User: The target is a DUF433 domain-containing protein from Jiangella.

Target sequence: MCVCHPWHTEGVNGFDRITIEPGKMGGQPCIRGHRLTVEHLLRLIGAGWSLEQVQEEFPFIEAADLQQAIAYASFSVREFHLPVKQSA

Starting minibinder: SSLIKLIFEAIVNILKQLADKKPDNKQLKDAAEKAAELFKKMEETDSQKEIIKIAQEDLEILDEVLKDPKNADASDALTLFADALKAQIKNQ

Backbone model:
């Protein structure tokens, strides 16, 4: 019998494409250990970017990454809206 | 497109979470139920025109929720996803 903890460093609560690593991007959730935060990816989507446009800037991005980033943000409302600092 | 459906689903999830945290807030409960019904209709069609129409109906629901100052503390995620939904609609 296994109890899954929501705050695993290699994956967060069943989101195996979302990683949280101390010291990387201020500890913000990132996409598969890359230096692209969930917040930044969602801001691109909020600016109207298509998946193709995202992939042009971040070639490692897959459709499943975007699906998980959106789902993760919807479950982790407070974490997604952590206070925004003007500098990374 | 599939991004509109993904963003819409996230909005439904957020509304359900807000309604669960504030069970006495009938506005949030009604908004979550209406949005879930609209998302179900959205999943059943591949027509881009119908998807956009449904998404615009959801934005009207969200506008009513976001106007109420008692929802301000819980509304940052809704605002982000509402703005994302608007931007994706305009990009169509």

Advisor: Every structure and binding outcome here is predicted rather than measured.

User: What happens with Leu6Ser and Leu80Phe in the binder?

Advisor: This mutant is expected to be a much stronger binder, and it becomes the parent sequence. On binder helix 4, Leu80 rests against the target's Phe80, whereas the new ring reaches target Leu42, Gly46, Leu82 and Pro83. On helix 1, Ser6 keeps leucine's contact with target Ile70 but loses Gln67. Broader hydrophobic packing by the ring probably explains the gain, though the mutations are not separated.

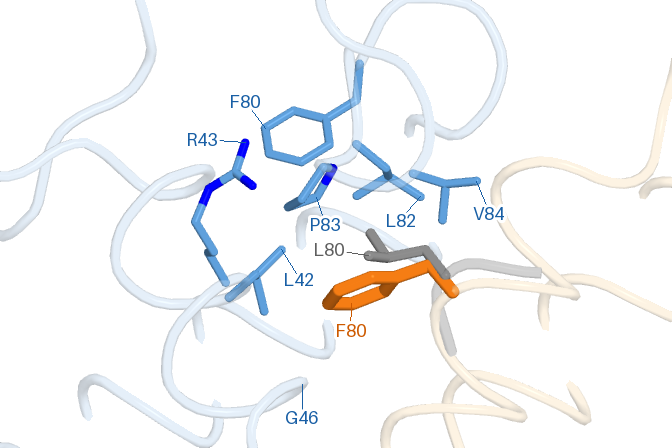
Leu80Phe near target Leu42, Gly46, Leu82 and Pro83, with the old side chain gray, the new one orange and target residues blue. Only one of the repeated predictions is pictured each time, with dashes for its possible hydrogen bonds; a bond that most other predictions lack is treated as absent in the text.

User: What about Ala10Ser with Ala87Leu?

Advisor: A much weaker binder is expected, so the parent sequence stays. Ala10 on helix 1 grazes target Ile70 and Ser74, while serine hydrogen-bonds to the Ile70 backbone. On helix 4, Leu87 turns light contact with target Ala47 and Gly48 into packing. Binder Ile14 loses target Val77, but the contacts hardly explain so large a drop.

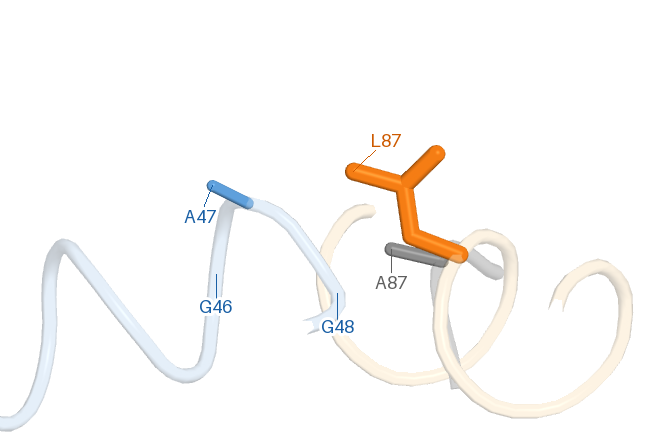
Ala87Leu beside target Gly46, Ala47 and Gly48.

User: And Asp83Ser with Gln88Glu?

Advisor: This helix 4 mutant is expected to be a much weaker binder and is dropped. Gln88 hydrogen-bonds to the backbone of target Ile45 and Trp49, whereas glutamate only brushes Trp49. Glutamate lacks the amide's hydrogen-bond donor, a likely cause. Ser83 also gives up a faint contact with target Gly46.

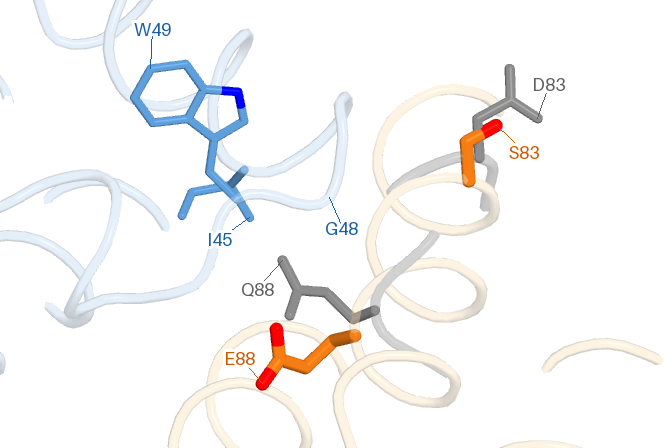
Gln88Glu and Asp83Ser with target Ile45, Gly48 and Trp49.

User: How do Ser6Asp and Thr79Glu fare?

Advisor: The mutant is expected to be a stronger binder and becomes the parent sequence. Asp6 keeps serine's contact with target Ile70 and also reaches Gln67, a suitable neighbor for a polar side chain. Position 79, on helix 4, has no lasting target contact before or after. That suggests Asp6 matters more, without proving it.

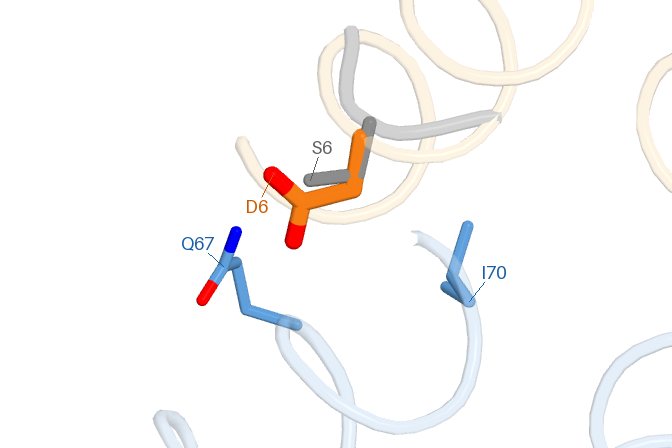
Ser6Asp beside target Gln67 and Ile70.

User: What do Asp76Pro and Asp83Asn do?

Advisor: Binding is expected to be about the same, and neither is kept. On helix 4, position 76 makes no steady target contact as either residue, and Asn83 skims target Gly46 just as aspartate does. Neither negative charge appears necessary.

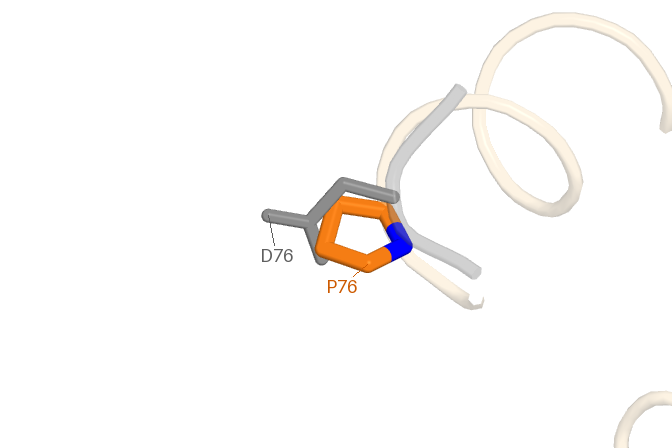
Asp76Pro, with no target residue close enough to draw.

User: Suppose Asp76Pro comes with Ala77Leu?

Advisor: This is expected to be a comparable binder, leaving the parent sequence in place. Leu77 on helix 4 retains alanine's contact with target Val77 and adds Leu82, while Pro76 stays off the target. Binder Phe80 loses target Pro83, so one hydrophobic contact may simply replace another.

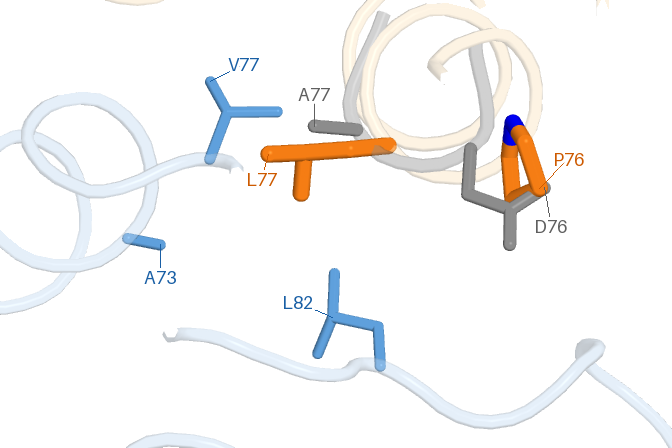
Ala77Leu and Asp76Pro with target Ala73, Val77 and Leu82.

User: And Asp73Gly with Asp76Pro?

Advisor: Little change in binding is expected, and the parent sequence stands. Neither position 73, in a binder loop, nor position 76 engages the target before or after. Binder Phe80 again loses target Pro83, apparently at little cost.

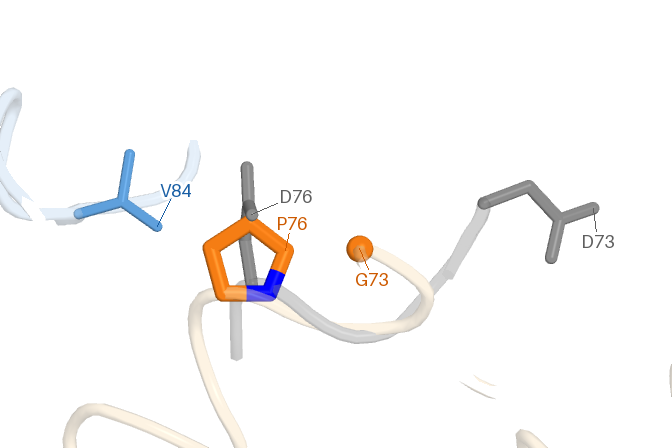
Asp76Pro and Asp73Gly with target Val84.

User: What comes of Asp20Thr and Phe81Val?

Advisor: They are expected to give a much weaker binder and are discarded. Phe81 on helix 4 lies against target Ile70 and Ala73, which the shorter valine fails to hold. Binder Asp6, Asn13 and Phe80 lose contacts too. Since position 20 on helix 1 is off the interface either way, the missing ring is the likelier cause.

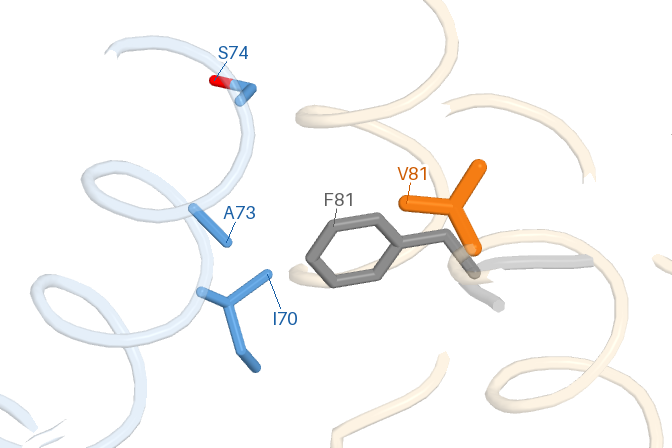
Phe81Val facing target Ile70, Ala73 and Ser74.

User: How about Ala77Leu with Asp83Asn?

Advisor: The mutant is expected to bind about as well as the parent sequence, which stays. Leu77 again adds target Leu82 as binder Phe80 loses Pro83, and Asn83 still skims target Gly46. Binder Leu3 and Gln17 gain packing, but binder Lys21 approaches the similarly charged target Arg78. These effects may cancel.

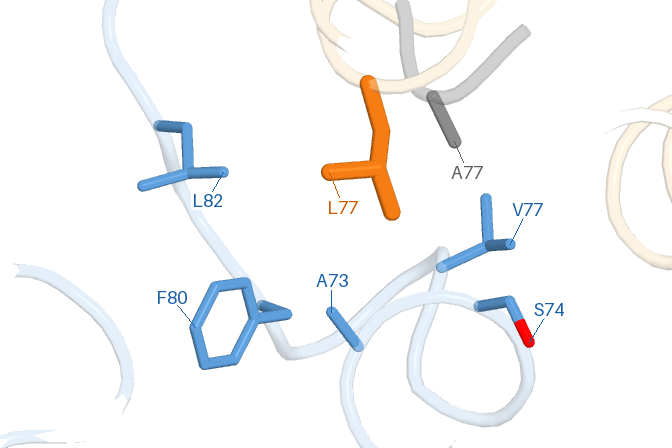
Ala77Leu among target Ala73, Val77, Phe80 and Leu82.

User: What about Ile14Tyr and Lys21Leu?

Advisor: This helix 1 mutant is expected to be a weaker binder and is not kept. Tyr14 retains isoleucine's contact with target Ser74 and adds Val77, while Leu21 loses lysine's light touch on Val77. Despite some gains elsewhere, binder Asp6 and Phe81 lose target Ile70, and binder Phe80 loses Gly46. The bulky tyrosine may shift how the binder sits.

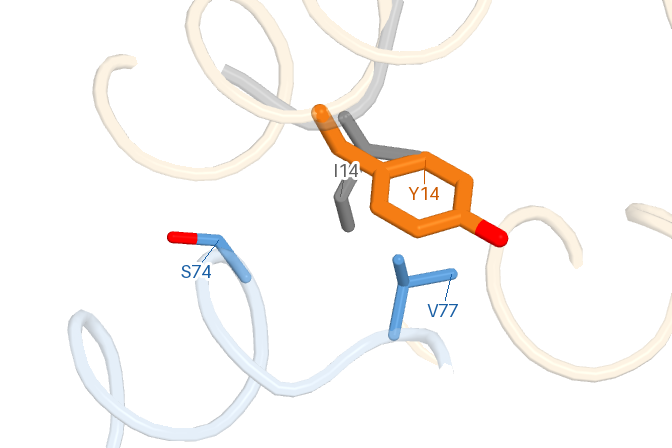
Ile14Tyr beside target Ser74 and Val77.

User: And Ala10Pro with Asn13Ser?

Advisor: The result is expected to be a much weaker binder, so both are dropped. Pro10 meets target Ile70 and Ser74 more closely than alanine, but proline lacks a backbone NH and may distort helix 1. On the same helix, Asn13 hydrogen-bonds to the backbone and side chain of target Ser74, which the shorter serine scarcely reaches. Either mutation could be responsible.

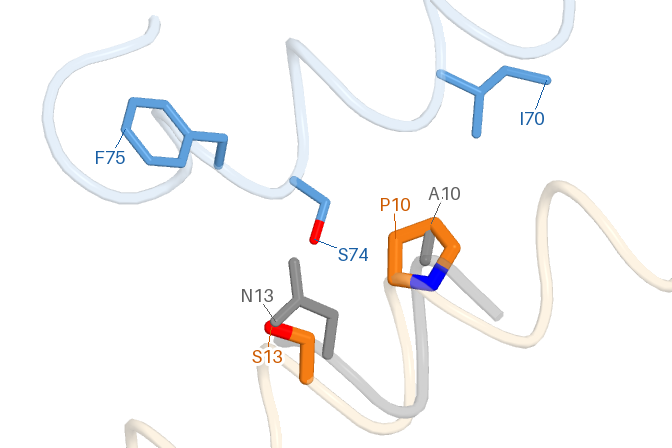
Ala10Pro and Asn13Ser with target Ile70, Ser74 and Phe75.

User: What happens with Ala77Ile and Phe80Arg?

Advisor: A similar binder is expected, and the parent sequence remains. Arg80 keeps target Leu42 but gives up the ring's packing against Gly46, Leu82 and Pro83. It forms a salt bridge with target Glu39, which may compensate, although the positive target Arg43 is also close. Ile77 meets target Val77 more loosely than alanine does.

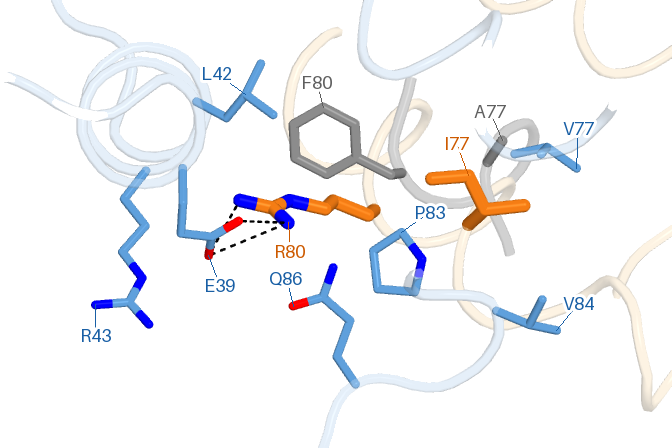
Phe80Arg and Ala77Ile with target Glu39, Leu42, Arg43 and Val77.

User: And Ala77Leu with Phe80Leu?

Advisor: This mutant is expected to be a much weaker binder and is set aside. Leu77 extends from target Val77 to target Ala73 and Phe80, but binder Leu80 retains only a glancing contact with target Leu42. Binder Asn13 also loses a hydrogen bond to target Ser74. Ala77Leu is tolerated in other pairings, so Phe80Leu is the probable cause: leucine offers neither the ring's broad surface nor arginine's salt bridge.

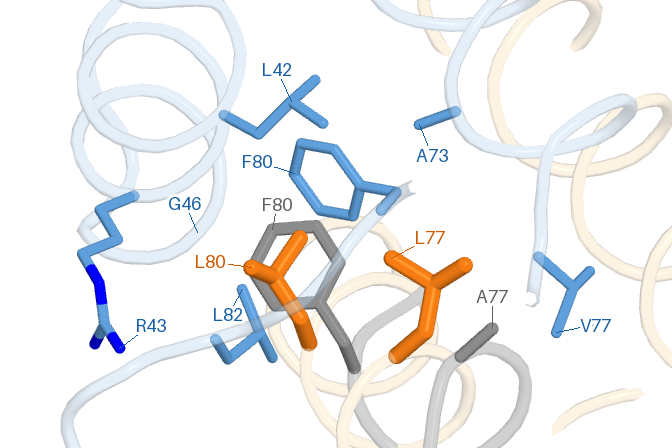
Phe80Leu and Ala77Leu with target Leu42, Gly46, Ala73, Val77 and Phe80.

User: How do Ile14Asn and Gln17Met fare?

Advisor: They are expected to make a weaker binder and are not carried forward. Asn14 loosens isoleucine's packing against target Ser74. Further along helix 1, Gln17 hydrogen-bonds to that serine's backbone, while methionine only grazes the residue. Binder Asn13 loses a hydrogen bond there too, so the loss plausibly comes from a poorer fit around Ser74.

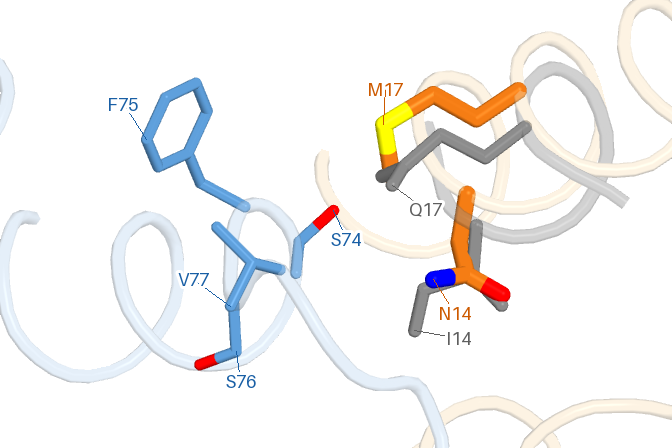
Gln17Met and Ile14Asn with target Ser74, Phe75, Ser76 and Val77.

User: What about Ala10Tyr with Ile14Gln?

Advisor: A much weaker binder is expected, and the parent sequence stays. Ala10 sits lightly against target Ile70 and Ser74, with Ile14 also against Ser74. The mutant cannot be placed reliably on the target, so its contacts are unknown. Tyrosine may be too large for alanine's space, but that is conjecture.

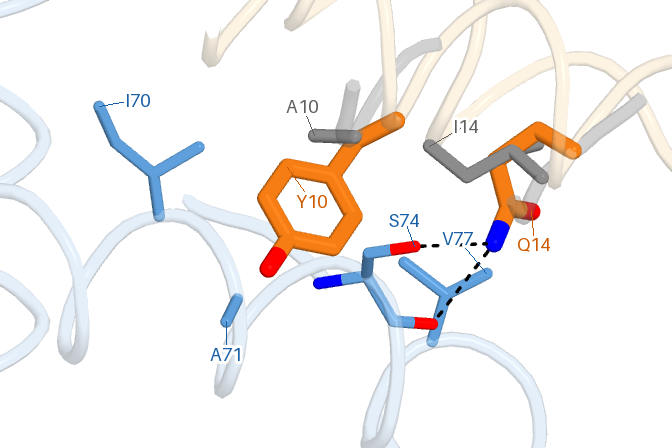
Ala10Tyr and Ile14Gln with target Ile70, Ala71, Ser74 and Val77.

User: And Glu44Lys with Lys67Ala?

Advisor: Binding is expected to be essentially unchanged, and neither is kept. These positions, on binder helices 2 and 3, make no lasting target contact in either form, which probably explains why their charges matter little. Binder Asn13 gains contact with target Phe75 without evident benefit.

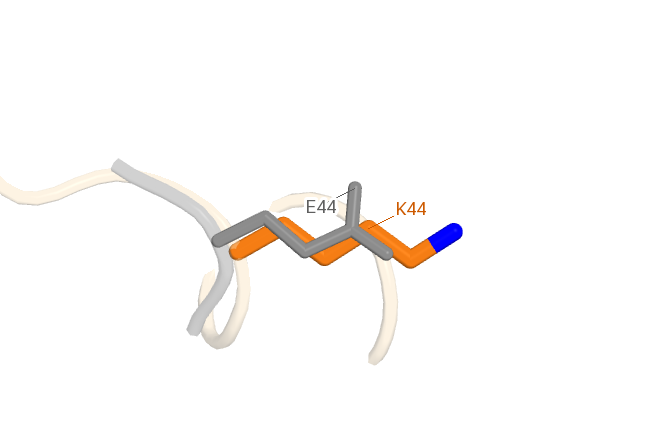
Glu44Lys, with no target residue near enough to show.

User: What do Ile7Gly and Ala84Val do?

Advisor: The mutant is expected to be a much weaker binder and is dropped. Ile7 on helix 1 presses against target Ile45, whereas glycine only brushes Ile70 and may loosen the helix. On helix 4, Val84 firms up alanine's faint contact with target Ile45, but binder Phe80 loses Gly46 and Pro83. A cavity at 7, crowding at 84 or both could be responsible.

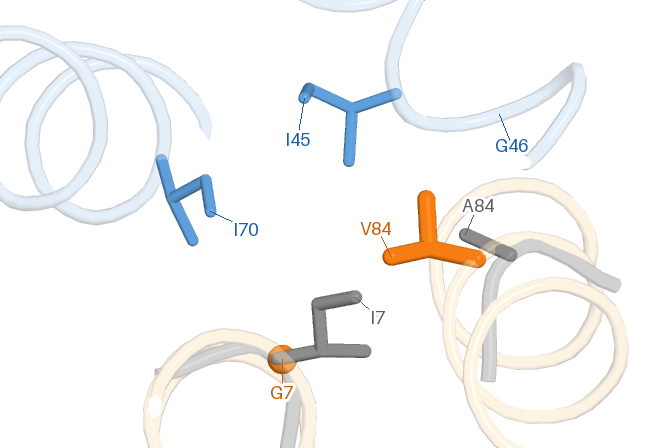
Ala84Val and Ile7Gly with target Ile45, Gly46 and Ile70.

User: How about Asp6Gly and Lys21His?

Advisor: This is expected to be a weaker binder, so the parent sequence holds. Where Lys21 grazes target Val77, histidine lies against target Arg78 and hydrogen-bonds to it. However, Gly6 keeps little of aspartate's packing against target Gln67 and Ile70, and binder Asn13 loses a hydrogen bond to Ser74. Those losses seem to outweigh the new bond.

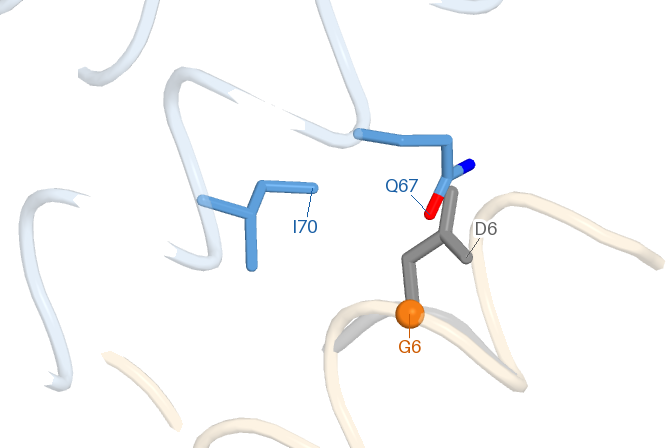
Asp6Gly beside target Gln67 and Ile70.

User: And Asp76Val with Phe80Tyr?

Advisor: The mutant is expected to be an equivalent binder and does not replace the parent sequence. Tyr80 keeps the ring's contacts with target Leu42, Gly46 and Pro83, loses Leu82, and hydrogen-bonds to the backbone of Leu42 and Gly46. Those bonds may only repay the cost of taking the hydroxyl out of water. Val76 gains a slight contact with target Val84.

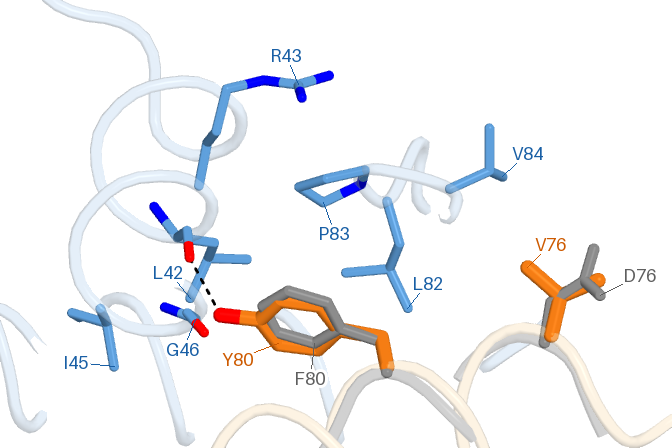
Phe80Tyr and Asp76Val with target Leu42, Gly46, Pro83 and Val84.

User: Which design comes out best overall?

Advisor: The one carrying Leu6Asp (by way of serine), Thr79Glu and Leu80Phe. It is expected to be a much stronger binder than the starting design, and its interface is predicted with confidence.

Final sequence: SSLIKDIFEAIVNILKQLADKKPDNKQLKDAAEKAAELFKKMEETDSQKEIIKIAQEDLEILDEVLKDPKNADASDALEFFADALKAQIKNQ

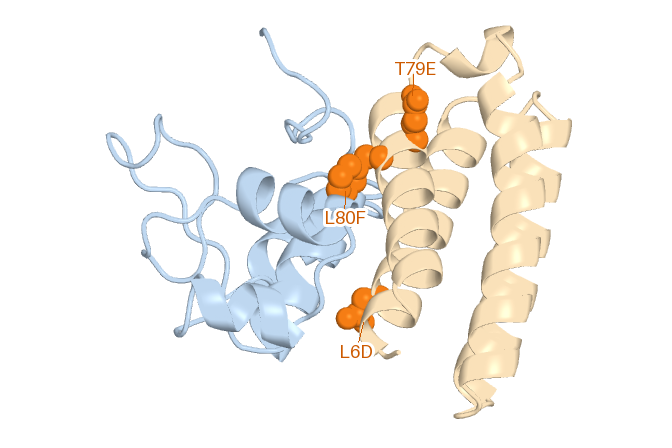
The final complex, with the target pale blue, the binder pale orange and side chains that differ from the start as orange spheres.

User: What does this target want from a binder?

Advisor: The predictions favor hydrophobic packing from binder helices 1 and 4, bordered by amides that hydrogen-bond to the target's backbone. On helix 4, they favor phenylalanine or tyrosine at 80 against target Leu42, Gly46 and Pro83, though arginine reaching Glu39 is tolerated. They also favor Phe81 against target Ile70 and Ala73, and Gln88 bonded to target Ile45 and Trp49, with Asn91 bonded to target Gly48 nearby.

On helix 1, the favored pattern is Asp6 against target Gln67 and Ile70, Ile7 against target Ile45, and Asn13, Ile14 and Gln17 around target Ser74. Alanine looks safest at binder positions 10, 84 and 87, while 76 and 77 accept several side chains.

Because the mutations come in pairs, individual blame is inferred. Still, the predictions argue against glycine at binder positions 6 or 7, leucine at 80, valine at 81, glutamate at 88, and removing the amides at 13 and 17. Added contacts count for little when they come at the expense of these existing ones.